Designing an antibody Fv against an FKBP-type domain

The target is the FKBP-type peptidyl-prolyl isomerase domain of FK506-binding protein 4 from Dictyostelium discoideum. The site is a hydrophobic pocket lined with aromatic side chains and rimmed by loops bearing polar, charged and proline residues.

Target sequence: GKKVGVKYIGKLTNGKTFDSSLRTPFTFRIGIREVIRGWDIGVASMKVGGKRRLTIPADLAYGRSGAPPSIPPNATLIFDVELVSCA

Starting Fv, VH and VL: VH: QVQLVQSGAEVKKPGSSVKVSCKASGGTDDSYIISWVRQAPGQGLEWMGGIFPIFGLTNYAQKFQGRVTITADESTSTAYMELSSLRSEDTAVYYCARNNYLQEFFAFWGQGTLVTVSS VL: DIQMTQSPSSLSASVGDRVTITCRASQSVGDVLNWYQQKPGKAPKLLIYAADVLESGVPSRFSGSGSGTDFTLTISSLQPEDFATYYCQQMISSPFTFGQGTKVEIK

Predicted starting complex, target first:
Amino acid sequence: GKKVGVKYIGKLTNGKTFDSSLRTPFTFRIGIREVIRGWDIGVASMKVGGKRRLTIPADLAYGRSGAPPSIPPNATLIFDVELVSCA
Amino acid sequence: QVQLVQSGAEVKKPGSSVKVSCKASGGTDDSYIISWVRQAPGQGLEWMGGIFPIFGLTNYAQKFQGRVTITADESTSTAYMELSSLRSEDTAVYYCARNNYLQEFFAFWGQGTLVTVSS
Amino acid sequence: DIQMTQSPSSLSASVGDRVTITCRASQSVGDVLNWYQQKPGKAPKLLIYAADVLESGVPSRFSGSGSGTDFTLTISSLQPEDFATYYCQQMISSPFTFGQGTKVEIK
Repeated sequence: GKKVGVKYIGKLTNGKTFDSSLRTPFTFRIGIREVIRGWDIGVASMKVGGKRRLTIPADLAYGRSGAPPSIPPNATLIFDVELVSCA
Repeated sequence: QVQLVQSGAEVKKPGSSVKVSCKASGGTDDSYIISWVRQAPGQGLEWMGGIFPIFGLTNYAQKFQGRVTITADESTSTAYMELSSLRSEDTAVYYCARNNYLQEFFAFWGQGTLVTVSS
Repeated sequence: DIQMTQSPSSLSASVGDRVTITCRASQSVGDVLNWYQQKPGKAPKLLIYAADVLESGVPSRFSGSGSGTDFTLTISSLQPEDFATYYCQQMISSPFTFGQGTKVEIK
């Protein structure tokens, strides 16, 4: 439920970048499904200043629907994340 | 926190075009989607499409494909929706809404822009 | 397209009543189902996301439930400020479609 700020870059398994927030942290409340389930799991244990690579299977991301325009159906997502704040 | 301010009401003739702006303030996220949702008088909400400005990628509802153009100017934090070949059925309040790409809900909405199409 | 059907289209209720609004999707949307409140002349306001999670600042008398195709918004004890139109919305698949709305009026 705490508010976190995360810098990230997200790529498909073929290396294509589908999303990023490298200049400005993305701020959200962790653990309450504001984001995809793989993020709630993978970011919850991070400490401020931490960096992590998350490999998130489609079942913990956008499933068979994907997320147009950038994420196709059944995509595994690879995120490099940095936790920059936790309040 | 993010605030979305839209351009003022417009009165248009059939066959013309309208361009509505949506300026964000208070938001600093690099990644966001701006969507456009309209509501005809006495009717429900209808998603028209959206833009992912980082990559300039758009996604339009099929109903509006060919008539709607959504653009963004990141230097001014402003998104635009242009609807062409206006008909009386396009009379509606047009809303912009914003979310991060990773979020599947519209938490932030503009105040709405009334577009009236009359002969 | 995923069609969202709300029931009822309108209802009249008294302050203090329990109000239940249903939303049915034409195919599974998992839990990617949102509820919005809209008062006349105002933009929609997010109440509930992910089927059952209350947005910050939303009173606890609002609750959501359901998954897949059948969803419910409940107001446990209706207050004067709750007279509005309520919309469900799926955001699992583009186009992101809304239900037709349910108008809640004072009896």

The structures here are computed, and every effect on binding is a judgment drawn from a modelled interface, with nothing measured. Numbering runs sequentially along each chain rather than by an antibody scheme. Binder residues always carry VH or VL, and all others belong to the target.

At the start, CDR-H3 reaches into the pocket formed by Tyr8, Phe26, Trp39 and Phe79. CDR-H1 and CDR-H2 lie along Thr17 to Thr24, with CDR-H2 also touching Pro69, while VL faces Arg29, Arg33 and Glu34. Each variant makes one swap in the working design, the best so far.

The first swap is VH p.Ile54Gln, and the result is predicted to be a much tighter binder than the starting Fv. In CDR-H2, the isoleucine only grazes Asp19 and Ser20. Glutamine rests against Ser20 and hydrogen-bonds to both its side chain and its backbone, while the VH Thr28 backbone gains a bond to Arg23. An amide probably suits this polar rim because it satisfies groups that a hydrocarbon cannot. This variant becomes the working design.

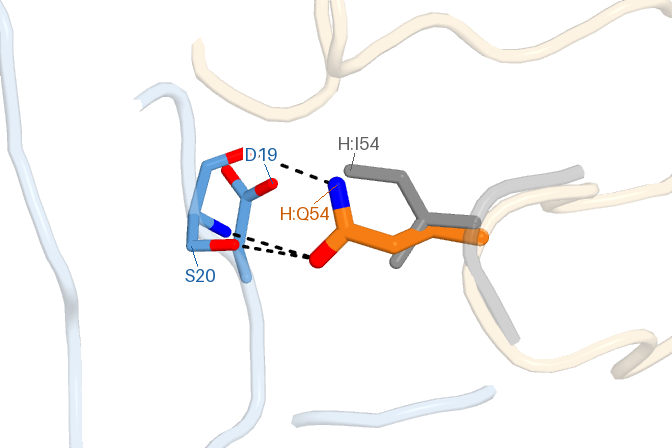
VH p.Ile54Gln beside target Asp19 and Ser20, with the old side chain in gray, the new one in orange and target residues in blue. Only one of the repeated predictions is pictured each time, with dashes for its possible hydrogen bonds; a bond that most other predictions lack is treated as absent in the text.

With VL p.Ile92Tyr applied, binding is presumably maintained. This CDR-L3 position hydrogen-bonds to Ser65 through its backbone, which either residue can do. The tyrosine ring adds packing against Ser65, apparently to little effect, and VL Ile92 stays.

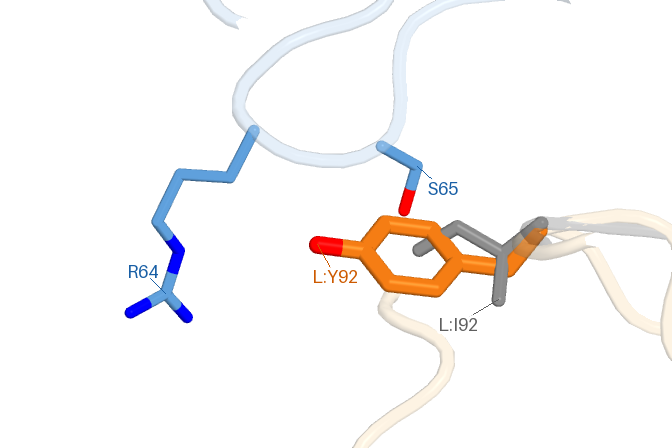
VL p.Ile92Tyr with target Arg64 and Ser65.

What VH p.Asn100Met does, in the model, is reduce binding sharply. Both side chains lie against Phe26 from CDR-H3, but the variant loses the backbone bonds from VH Thr28 to Arg23 and from VL Ile92 to Ser65. The local contacts do not explain so large a drop, though a longer, nonpolar side chain may unsettle the loop. Asparagine is kept.

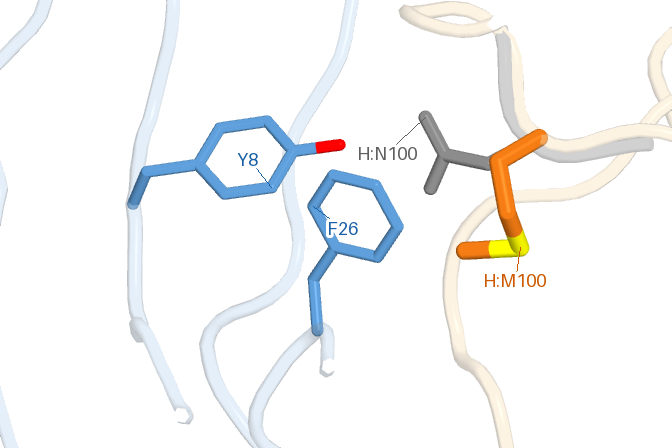
VH p.Asn100Met with target Tyr8 and Phe26.

The binder with VH p.Leu102Trp should bind far less avidly than the working design. The leucine, in CDR-H3, sits in the pocket against Tyr8, Phe26, Trp39 and Phe79. With tryptophan the complex cannot be modelled with confidence, so there are no new contacts to read. The indole is plausibly too bulky for the cavity, and the swap is dropped.

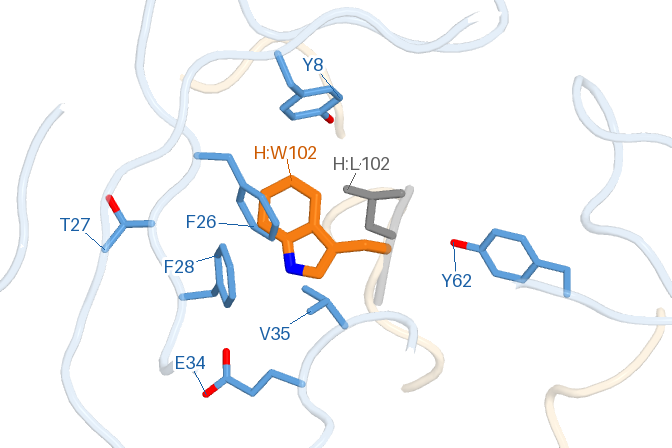
VH p.Leu102Trp, laid onto the working design's pose, among target Tyr8, Phe26, Val35 and Tyr62.

In terms of predicted binding, VH p.Tyr101Phe is neither a gain nor a loss. This CDR-H3 tyrosine touches Asp19, Ala67, Pro69, Ser70 and Ile71 and hydrogen-bonds to the backbones of Ala67 and Ser70. Phenylalanine gives up those bonds, packs against Phe18, Asp19, Tyr62, Ser70 and Ile71, and retains a backbone bond to Tyr62. Backbone bonds from VH Thr28, VH Asp30 and VL Ile92 also lapse. The hydroxyl seems dispensable, but the working design is unchanged.

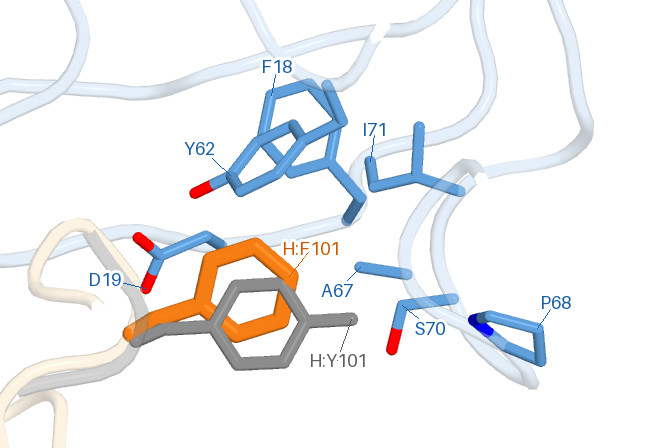
VH p.Tyr101Phe with target Phe18, Asp19, Tyr62, Ala67, Ser70 and Ile71.

The expected effect of VH p.Leu102Val on affinity is strongly detrimental. Valine touches Phe26 and Val35 but no longer reaches Tyr8, Trp39 or Phe79, and the bond from VH Thr28 to Arg23 goes too. Being shorter by one carbon, it probably leaves the depths of the pocket unfilled. Leucine remains.

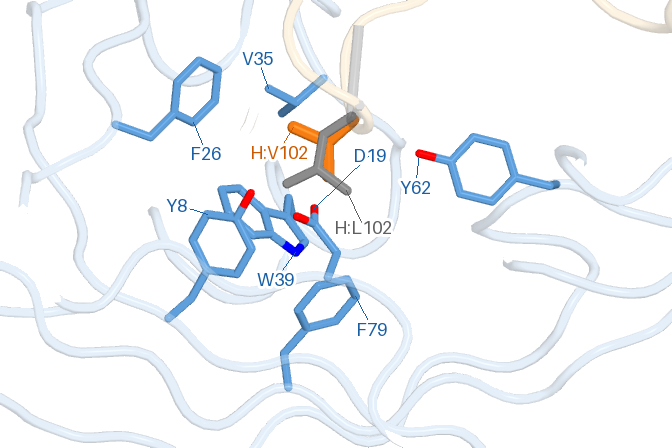
VH p.Leu102Val with target Tyr8, Phe26, Val35, Trp39 and Phe79.

Next comes VH p.Phe52Gly, which yields a looser predicted binder than the working design. The CDR-H2 ring lies against Asp19 and Pro69, whereas glycine makes no lasting contact. Its neighbours rearrange: VH Phe55 picks up Asp19, and VH Leu57 slides from Pro69 to Ser70. In CDR-H1, backbone bonds to Arg23 and Thr24 are lost. The ring likely both covers the target and braces its own loop, and it is retained.

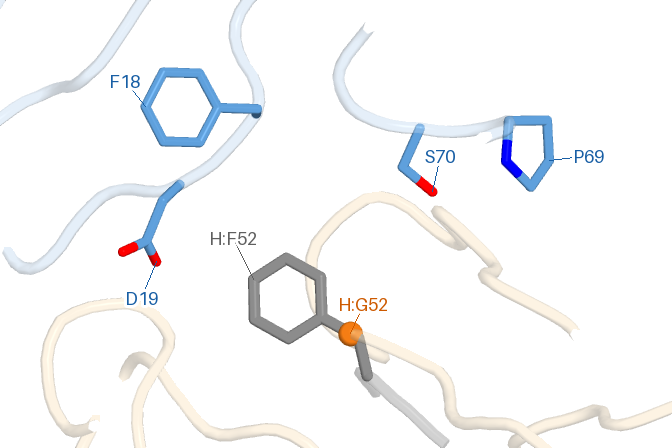
VH p.Phe52Gly with target Phe18, Asp19, Pro69 and Ser70.

With VL p.Asp31Gln in place, modelled binding holds steady. The CDR-L1 salt bridge to Arg33 becomes a neutral hydrogen bond. Elsewhere VL Tyr49 gains a bond to Glu34, and VH Tyr101 loses its backbone bond to Tyr62. A polar partner may be enough here, perhaps because VL Asp52 also pairs with Arg33. The swap is not adopted.

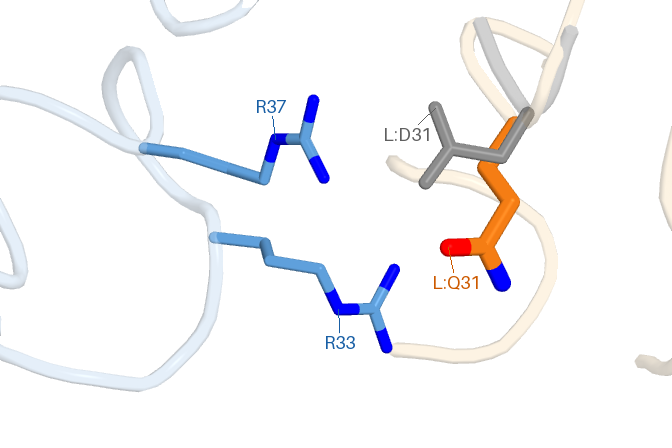
VL p.Asp31Gln with target Arg33 and Arg37.

VH p.Phe105Arg, basically, leaves predicted binding as it was. Both residues lie against Glu34 from CDR-H3, and arginine adds a hydrogen bond to its backbone, though no salt bridge. VH Leu102 gains a backbone bond with Ile36, VH Tyr101 and VH Gln103 exchange some hydrogen bonds for others, and VL Ala50 loses its packing on Arg33. These changes appear to cancel, so phenylalanine stays.

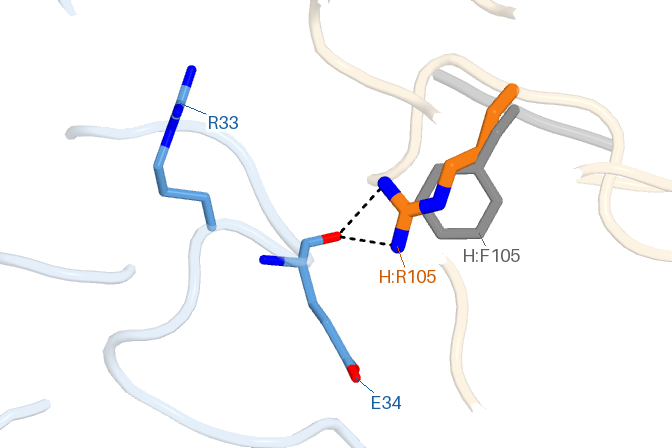
VH p.Phe105Arg with target Arg33 and Glu34.

The binder with VH p.Thr28Ala should bind about as avidly as the working design. This CDR-H1 residue meets Arg23 and Thr24 through its backbone, and alanine keeps the bond to Thr24 while losing the one to Arg23. The side chain seems to matter little, and the swap is set aside.

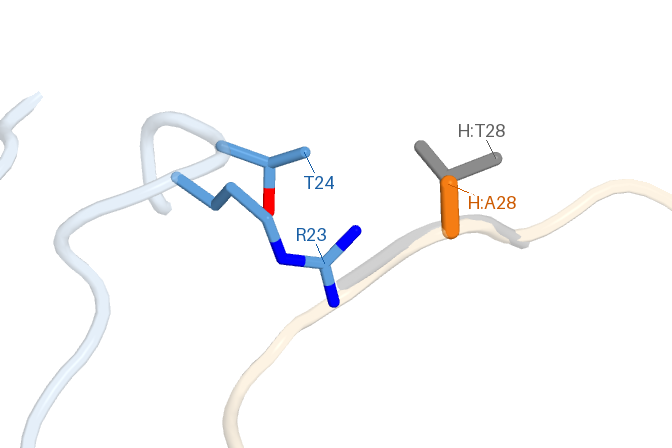
VH p.Thr28Ala with target Arg23 and Thr24.

For computed binding, VH p.Glu104Arg is an improvement over the working design. Old and new side chains both pack against Tyr62 from CDR-H3. Meanwhile VL Tyr49 gains a bond to Glu34, and VH Thr28 loses its bond to Arg23. A positive charge can sit more favorably beside an aromatic ring than a negative one, but the contacts alone do not establish that explanation. The arginine is carried forward alongside VH Gln54.

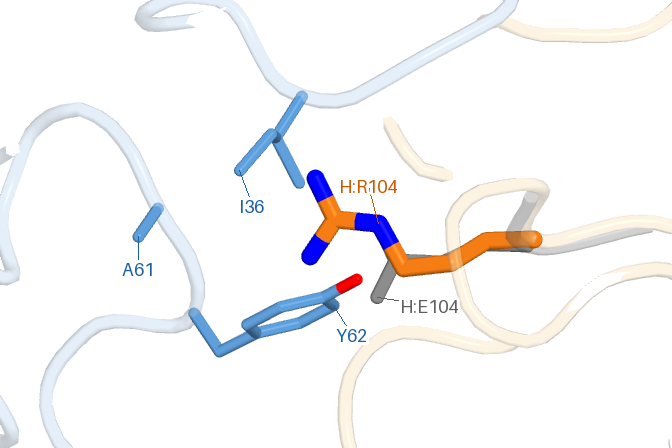
VH p.Glu104Arg with target Ile36, Ala61 and Tyr62.

The predicted effect of VH p.Leu57Ile on affinity is detrimental. Either isomer touches Pro69 from CDR-H2. The variant even gains hydrogen bonds from VH Asn100 to Tyr8 and from VL Tyr49 to the Ile32 backbone, plus a salt bridge from VL Glu55 to Arg29, while VL Tyr49 loses its bond to Glu34. The contacts leave the decline unexplained, although branching next to the backbone may fit less well. Leucine is kept.

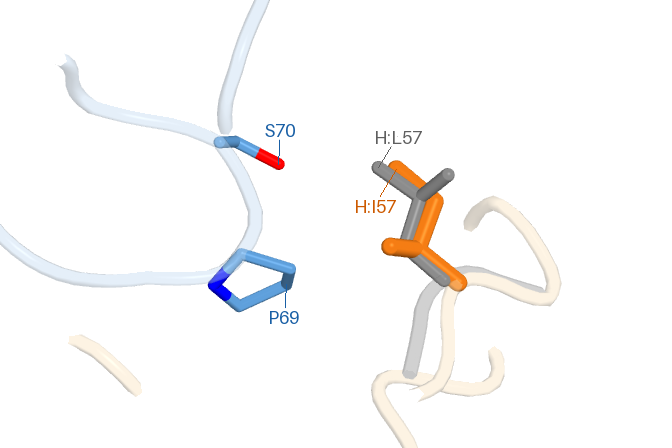
VH p.Leu57Ile with target Pro69 and Ser70.

The swap now evaluated is VH p.Phe105Leu, and it gives about as tight a predicted binder as the working design. Leucine only brushes Glu34, where the ring rested against it. Other CDR-H3 residues gain hydrogen bonds to Tyr8, Ile36 and Pro68, and VL Tyr49 loses its bond to Glu34. Since phenylalanine, arginine and leucine fare alike, this position looks permissive. The working design stands.

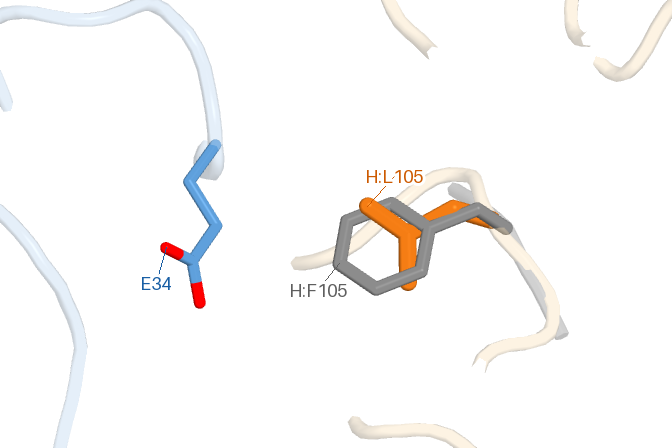
VH p.Phe105Leu with target Glu34.

With VH p.Tyr101Leu applied, binding is presumably enhanced. Leucine gives up the tyrosine's contacts with Ala67, Pro69 and Ser70, packs against Phe18, Asp19 and Ile71, and makes a backbone bond to Tyr62. VH Asn59 now touches Pro69 and bonds to the Pro68 backbone, and VH Asn100 bonds to Tyr8, although VL Tyr49 loses its bond to Glu34. Phenylalanine also reached Phe18 without any benefit, so the advantage may lie in a smaller hydrophobe letting its neighbours settle closer. This swap joins the working design.

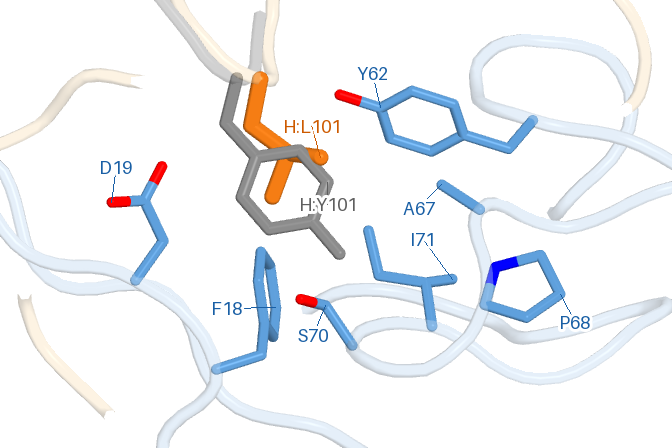
VH p.Tyr101Leu with target Phe18, Asp19, Tyr62, Pro68 and Ile71.

What VH p.Leu102Phe does is reduce predicted binding. The ring touches the same residues that leucine now does: Tyr8, Phe26, Val35, Ile36, Trp39 and Phe79. However, the backbone bond with Ile36 disappears, as does the bond from VH Asn100 to Tyr8. Phenylalanine probably fits only by displacing the loop a little. Together with valine and tryptophan, this suggests a pocket selective for size and shape, and leucine stays.

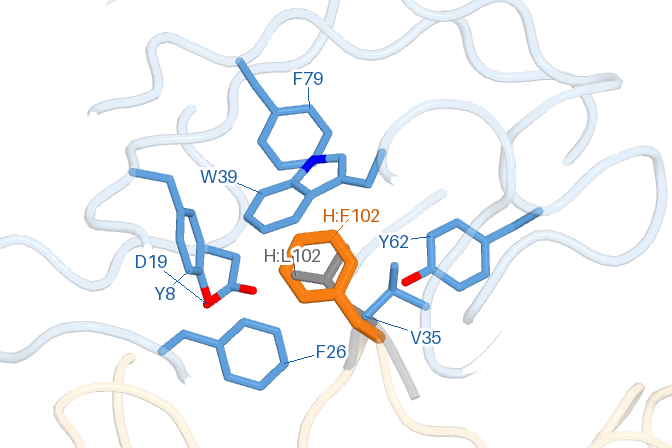
VH p.Leu102Phe with target Tyr8, Phe26, Val35, Trp39 and Phe79.

The binder with VH p.Ser31Thr should bind roughly as avidly as the working design. Both CDR-H1 hydroxyls hydrogen-bond to Asp19. Threonine adds packing against Asp19 and Ser20, but its extra methyl seems to earn little on this polar surface. Serine is retained.

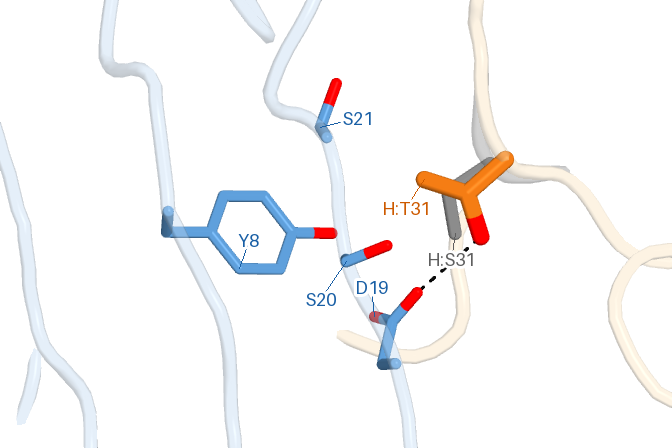
VH p.Ser31Thr with target Tyr8, Asp19, Ser20 and Ser21.

In modelled binding, VH p.Phe55Tyr is neither a step forward nor a step back. The CDR-H2 ring shifts from Thr17 and Phe18 to Phe18 and Asp19, and VH Leu101 loses touch with Ile71. The added hydroxyl finds no partner on the target, which may be why it brings nothing. The swap is left out.

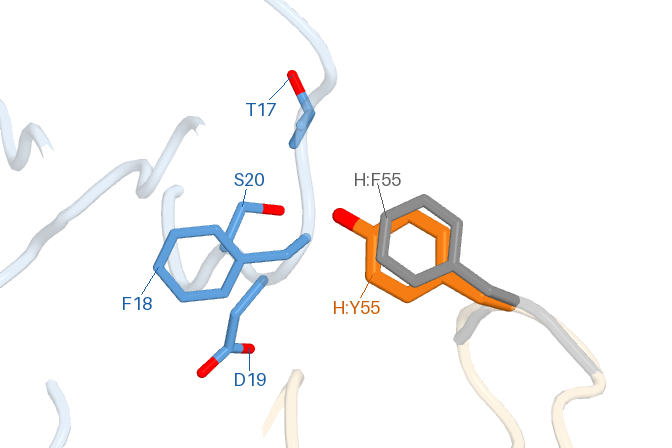
VH p.Phe55Tyr with target Thr17, Phe18, Asp19 and Ser20.

The best design overall is therefore VH p.Ile54Gln + p.Tyr101Leu + p.Glu104Arg, with VL unchanged. It is predicted to bind far better than the starting Fv, and its interface is modelled with confidence.

Final Fv: VH: QVQLVQSGAEVKKPGSSVKVSCKASGGTDDSYIISWVRQAPGQGLEWMGGIFPQFGLTNYAQKFQGRVTITADESTSTAYMELSSLRSEDTAVYYCARNNLLQRFFAFWGQGTLVTVSS VL: DIQMTQSPSSLSASVGDRVTITCRASQSVGDVLNWYQQKPGKAPKLLIYAADVLESGVPSRFSGSGSGTDFTLTISSLQPEDFATYYCQQMISSPFTFGQGTKVEIK

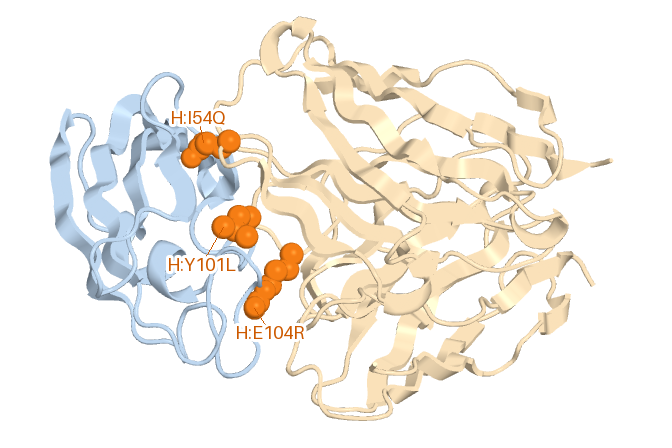
The whole final complex, with the target in pale blue, the binder in pale orange and the side chains that differ from the start as orange spheres.

For this target, the predictions favor a well-fitted hydrophobic core with polar partners around the rim. Leucine at VH 102 fills the aromatic pocket, and a compact hydrophobe at VH 101, again leucine, lies against Phe18 and Ile71. They favor asparagine at VH 100 beside Tyr8 and Phe26, arginine over glutamate at VH 104 beside Tyr62, and a hydrogen-bonding glutamine at VH 54 facing Ser20. Phenylalanine at VH 52 covers Asp19, and leucine at VH 57 meets Pro69. VH Asp30 bonds along Leu22 to Thr24 and VL Asp52 pairs with Arg33, though neither is tested by a swap.

VH 28, 31, 55 and 105 and VL 31 and 92 tolerate the alternatives tried, with no expected gain. The predictions argue against a shorter or an aromatic side chain at VH 102, methionine at VH 100, removing the ring at VH 52, and isoleucine at VH 57.